User: The target is a carboxypeptidase regulatory-like domain-containing protein from Pirellulaceae: MRLPVQTALSLAFATVFICLTGCSGETMVPVTGVVTLDGKPVSGLEVNFEPTGDVADRATATGYTQEDGSFSLVYPGYKQGAPVGEYIVRIAGAESLDDGTKVRVPAKYNTESELKETVTSSDKEFTFDLESK

The starting minibinder is: SQKERKHMLNFMINESKKLIKYYSKPEYKNNPLVIKLKKNARELIKELKKAKKGEISEEELEKYMEKFEKILELVLLQ

Co-folded model of the target and the binder:
């Protein structure tokens, strides 16, 4: 899986310009969660909520796990959260710039993800208990 | 809140790391704009990691977001 900043950058800029066409009609909620891998928190994982269905004017919301495994989604335009709706969740591994240490996440949670989540005003906190196998 | 502000700092740290990784490919080795981009991204990461250890005001967060956006502008010039 490629994680080019240009893709993330394009979504951020395109959403800022497109927001004028769709932002007033969508309900945004704060979205948080926790990711563990084999029962342990992992820092620096990229959590992407990719919209599914008929939501062509919506962008992916992205968060990164902290040391306790927690994340909060950021929407293009630096808004906290994501619109209410349905998502495929993809979780990408991390690599440390300091020593090159990598944390790998299996493809079944990333490129081949079947993780489906629905964000509502009440269902906005998500737990992902991943297994390295 | 401090929790939300720290998550935003963490977001910028990780986005800046992705920039550095992408632009560490050999084809960018001698590109002066990329050299500047990577230097500024590394400096920003250091600042954000220090800020994350303490309390951060909304004004300080906006200042860091502006620095991050300037780095993204260098990406667009590529």
């Amino acid at each position: 899986m490629r994680l080019p900043v240009q893709t993330a950058l394009s979504l951020a800029f395109a959403t800022v310009f497109i927001c004028l066409t769709g932002c007033s009609g969508e309900t945004m909620v704060p979205v948080t969660g926790v990711v563990t891998l084999d029962g342990k928190p992992v820092s620096g994982l990229e959590v992407n909520f990719e919209p599914t269905g008929d939501v062509a004017d919506r962008a992916t919301a992205t968060g990164y796990t902290q040391e306790d495994g927690s994340f909060s989604l950021v929407y293009p335009g630096y808004k906290q959260g994501a619109p209410v709706g349905e998502y495929i969740v993809r979780i990408a591994g991390a690599e440390s710039l300091d020593d090159g240490t990598k944390v790998r996440v299996p493809a079944k949670y990333n490129t081949e993800s079947e993780l489906k989540e629905t964000v509502t005003s009440s269902d906005k906190e998500f737990t992902f208990d991943l297994e390295s196998k | 809140s401090q929790k939300e502000r720290k998550h935003m700092l963490n977001f910028m740290i990780n986005e800046s790391k992705k920039l550095i990784k992408y632009y560490s490919k050999p084809e960018y080795k001698n590109n002066p704009l990329v050299i500047k981009l990577k230097k500024n991204a590394r400096e920003l990461i250091k600042e954000l990691k220090k800020a994350k250890k303490g309390e951060i005001s909304e004004e300080e967060l906006e200042k860091y977001m502006e620095k991050f956006e300037k780095i993204l502008e260098l990406v667009l010039l590529q």

How does it sit?

Model: All structures and binding effects here are computed, not measured. The binder's first helix does most of the work: its F11, N14, E15 and K18 gather around target Y64, while its K18 and K21 form salt bridges with target E46 and E95. Helix 2 reaches target Q66 and E67, and helix 3 rests against target Y78.

User: What do the binder changes N14M and E15L do?

Model: Predicted affinity decreases sharply. Both original residues touch target Y64, and leucine cannot replace the glutamate's hydrogen bond. That may matter, but this candidate has no reliable placement to inspect.

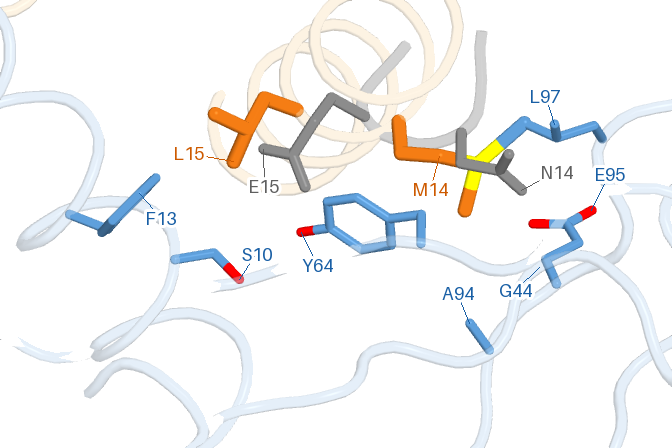
N14M and E15L near target Y64 and L97, with old side chains gray, new ones orange and target residues blue. The close-ups each come from a single predicted structure, whose polar contacts are dashed; only those that persist from model to model count as bonds in the text.

User: And K21E with K49Y?

Model: This candidate scores below the start. Binder position 21 trades its salt bridge with target E95 for a like charge nearby, so repulsion is a likely cause. In helix 2, position 49 loses only a glancing contact with target D98.

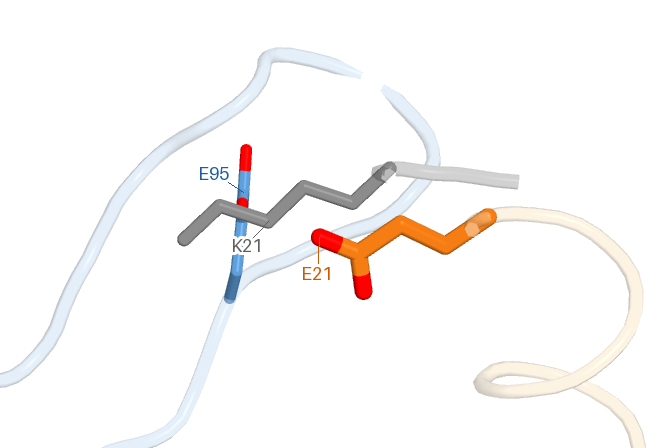
K21E beside target E95.

User: What about F11W, E15S and I20F?

Model: They are predicted to impair binding severely, leaving no dependable pose. Binder F11 originally fits against target T62, Y64 and V74, and binder I20 against target L97. Larger rings may fit poorly, and serine may be too short to reach target Y64.

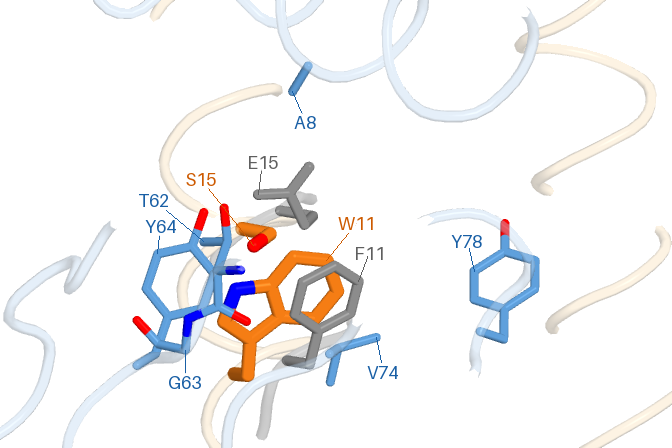
F11W and E15S laid onto the earlier pose, near target T62, Y64 and V74.

User: How do N14K, L19I and V75S fare?

Model: Far below the start, and the binder's placement becomes uncertain. Of the replaced residues, only N14 steadily touches the target, at Y64, though the other changes could disturb the binder's own packing.

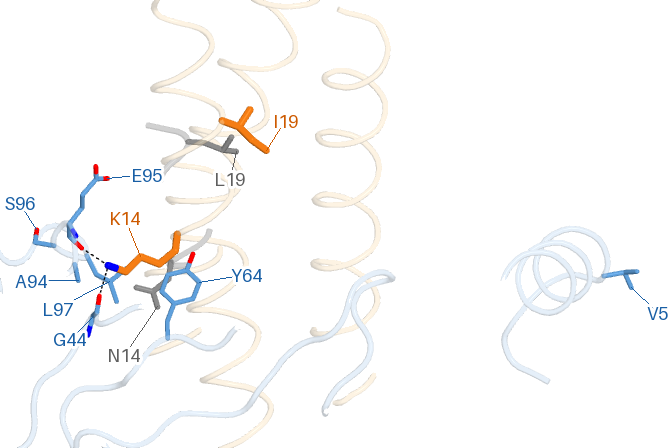
N14K and L19I near target V5, Y64 and L97.

User: Suppose N14M is paired with H7F?

Model: The modelled interface deteriorates. Methionine adds contact with target G44 and L97, but phenylalanine cannot keep histidine's hydrogen bond to target Q66. The binder shifts, and its E4 and N10 lose hydrogen bonds too, perhaps outweighing the extra packing.

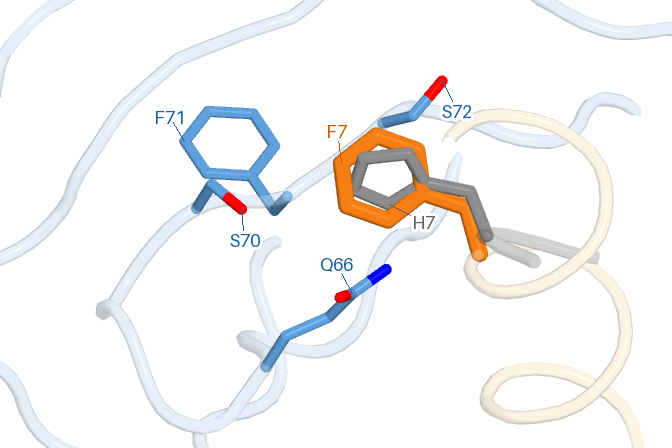
H7F against target Q66, S70, F71 and S72.

User: And H7N with M65I?

Model: Predicted affinity increases, making this the running best. Binder N7 hydrogen-bonds to target Q80 and the backbone of target S72, replacing histidine's contacts around target Q66. Binder I65 leans on target Y78 as methionine did. The new bonds plausibly explain the gain, despite binder K52 losing its contacts, but neither change is tested alone.

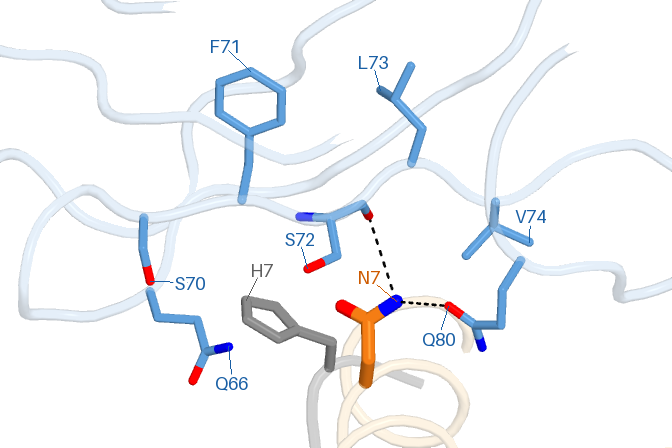
H7N among target Q66, S72 and Q80.

User: From there, what do N7D, F11Y and E15K do?

Model: The candidate scores far below the running best. Binder D7 bonds to target Q66 and S72, and binder Y11 keeps phenylalanine's partners. Binder K15, however, loses the hydrogen bond to target Y64 and the pose moves, suggesting a loosened central contact.

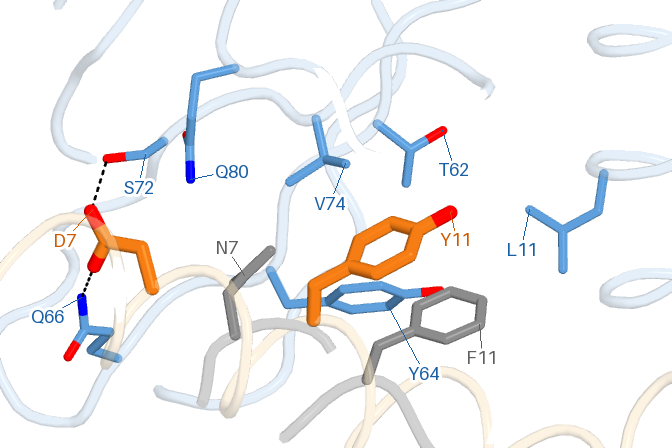
F11Y and N7D near target Y64, Q66, S72 and V74.

User: What if F11Y comes with E15R and K18E?

Model: Predicted affinity decreases steeply. The salt bridge to target E46 passes from binder position 18 to 15, and the hydrogen bond to target Y64 passes the other way, with an acid still near target E46. Binder Y11 also loses target T62. Geometry seems to matter beyond having similar charges available.

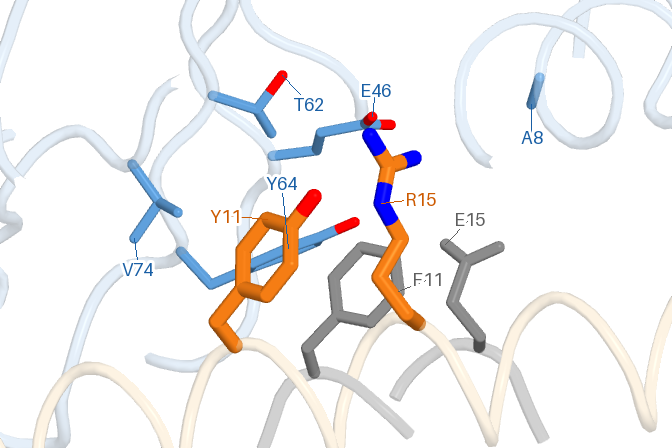
F11Y and E15R near target E46, T62 and Y64.

User: How about I20V, K38R and E69D?

Model: These are predicted to improve binding, and all are carried forward. Binder V20 restores a contact with target L97 that isoleucine no longer held steadily. Binder D69 keeps glutamate's hydrogen bond to target Y78, while position 38 stays off the interface. Binder K52 also regains its bond to target Q66, so several small adjustments may contribute.

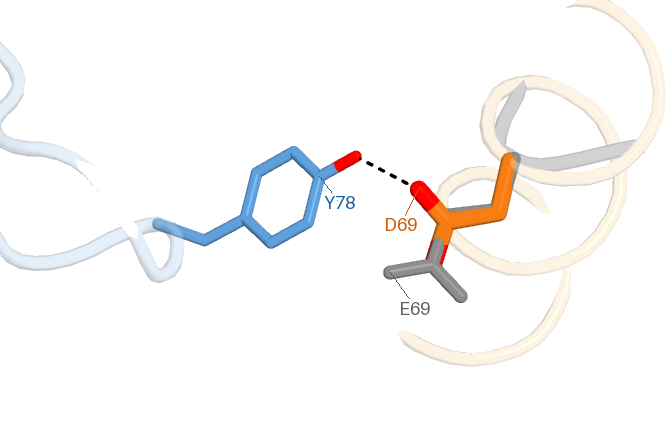
E69D beside target Y78, with the old binder laid onto the new pose.

User: And K21L with I45F?

Model: The modelled interface improves, giving a new running best. Binder L21 gives up the salt bridge but still touches target E95, and both it and helix 2's F45 settle against target L97. The pose shifts, and binder K17 bonds to the backbone of target E95. Enclosing the target's leucine may be worth more than the charge pair.

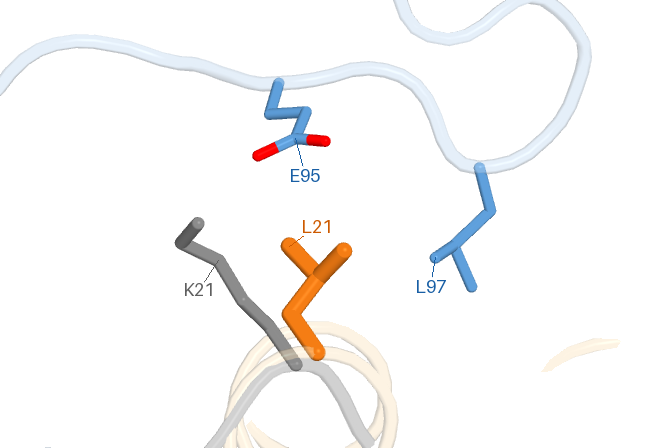
K21L near target E95 and L97, with the old binder laid onto the new pose.

User: What happens with F68I and D69M?

Model: Predicted affinity decreases greatly, and no trustworthy pose emerges. The changes remove an aromatic neighbour and a hydrogen-bond partner of target Y78, which probably help anchor helix 3.

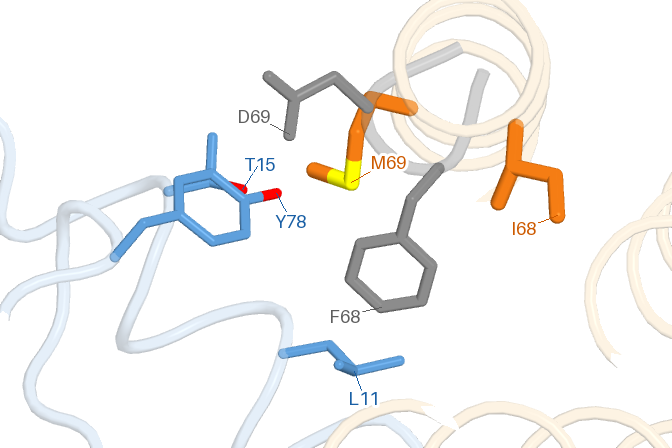
D69M and F68I laid onto the earlier pose, near target T15 and Y78.

User: What about E15N and V20E?

Model: They score far below the running best. Binder N15 still hydrogen-bonds to target Y64, so that bond alone is not enough. Binder E20 only grazes target L97, a poor partner for a charge, while binder K17 loses its backbone bond and K18 its packing.

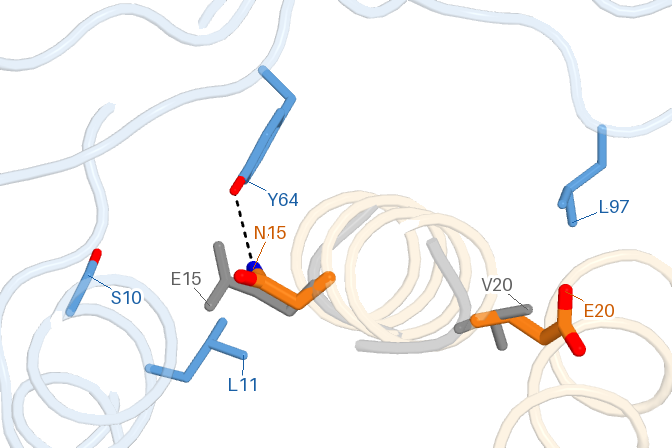
E15N and V20E near target L11, Y64 and L97.

User: And N10Y, F11D and I65Y?

Model: The modelled interface deteriorates badly. Binder Y10 bonds to the backbone of target T65 instead of Y64, and binder Y65 still meets target Y78. Binder D11 retains only target V74, and losing the central ring is a likely cost. In the shifted pose, binder N7, K52 and F68 also lose contacts.

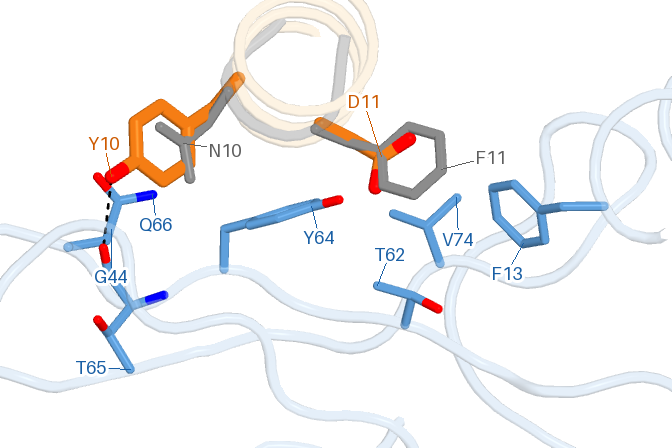
N10Y and F11D near target T62, Y64, T65 and V74.

User: How do V20I and Y22E compare?

Model: Predicted affinity is about unchanged, so the running best stays. Binder I20 touches target L97 as valine does. Position 22 lets go of target V5 and the pose shifts, suggesting that this edge contact is dispensable.

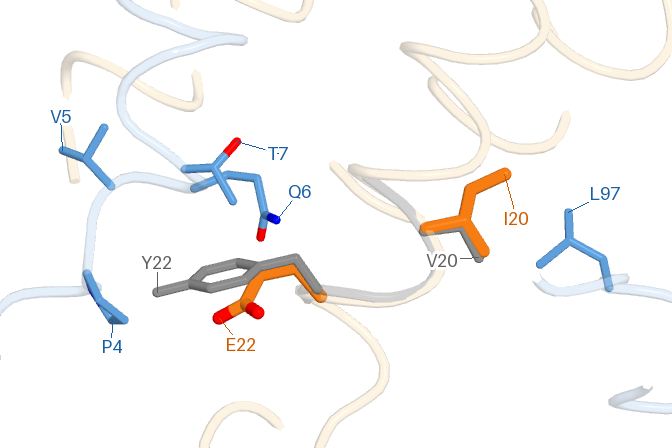
Y22E and V20I near target P4, V5 and L97.

User: What do N14I and L72W do?

Model: They are predicted to impair binding strongly. Binder I14 still meets target Y64, and position 72 merely brushes the target before and after. Binder N10 and K18 lose some packing, but the contacts do not readily explain so large a drop.

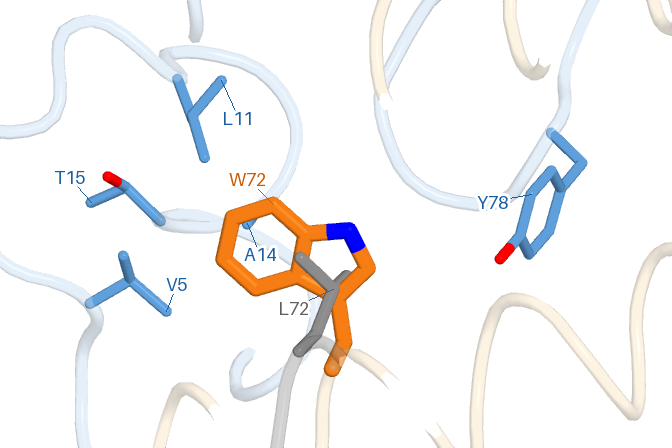
L72W near target V5, L11, T15 and Y78.

User: And E15H with L19R?

Model: This candidate scores far below the running best. Binder H15 hardly reaches target Y64, losing the hydrogen bond as the pose moves. Position 19 has no stable target contact either way, so any effect of arginine is probably indirect.

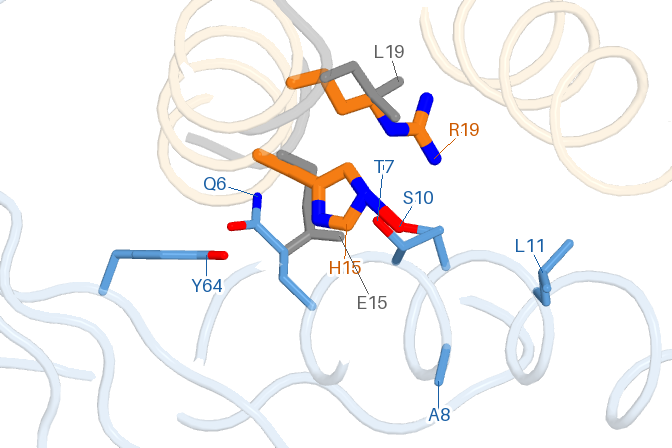
E15H and L19R near target L11 and Y64.

User: What about Y22P, F68Y and L72F?

Model: Predicted affinity decreases sharply, with no reliable placement. Proline may break helix 1 where it meets target V5, and the bulkier helix 3 residues could crowd target Y78.

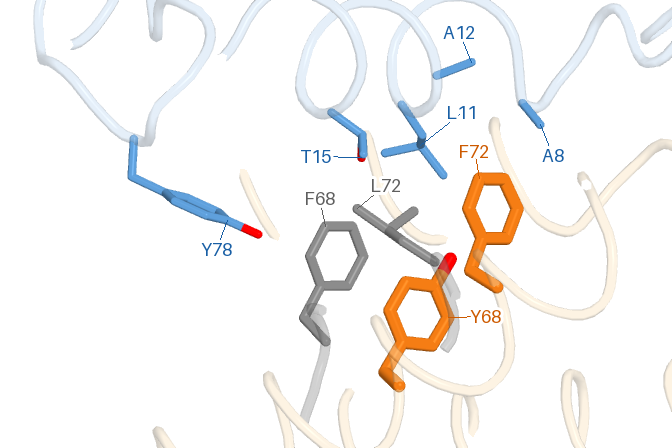
L72F and F68Y laid onto the earlier pose, near target L11, T15 and Y78.

User: And K18Y, L21K and F68V?

Model: The modelled interface deteriorates severely. Binder K21 restores the salt bridge to target E95, but binder Y18 leaves target E46 and Y64 for P4 as the pose shifts. Binder V68 scarcely reaches target Y78. The recovered charge pair apparently cannot offset those losses.

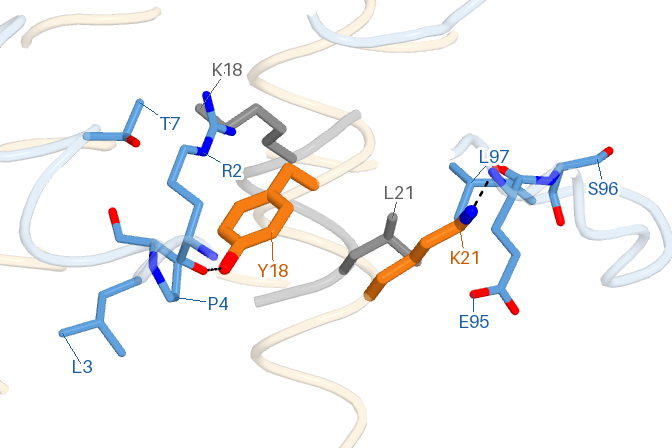
K18Y and L21K near target P4, E95 and L97.

User: Which design is best overall?

Model: The one carrying H7N, I20V, K21L, K38R, I45F, M65I and E69D, which scores far above the start and has a confidently predicted interface: SQKERKNMLNFMINESKKLVLYYSKPEYKNNPLVIKLRKNARELFKELKKAKKGEISEEELEKYIEKFDKILELVLLQ

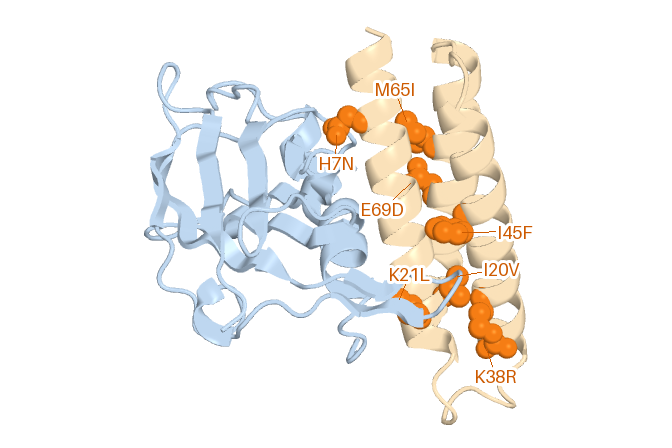
The final complex, with the target pale blue, the binder pale orange and side chains that differ from the start as orange spheres.

User: What does this target want from a binder?

Model: The predictions favor keeping binder F11, N14, E15 and K18 around target Y64: an aromatic ring, a small amide, a hydrogen-bonding acid and a lysine paired with target E46. Every candidate altering them scores lower, although changes always come in groups, so individual roles are inferred.

On one side of that centre, they favor small polar residues at binder positions 7 and 10, bonding to the target's backbone. On the other, they favor hydrophobic residues at binder positions 20, 21 and 45 around target L97. Target Y78 is best served by a hydrophobic residue at binder position 65, phenylalanine at 68 and a hydrogen-bond acceptor at 69.

The predictions argue against acids facing target E95 or L97, reversing the charges at binder positions 15 and 18, and shrinking binder F11 or F68.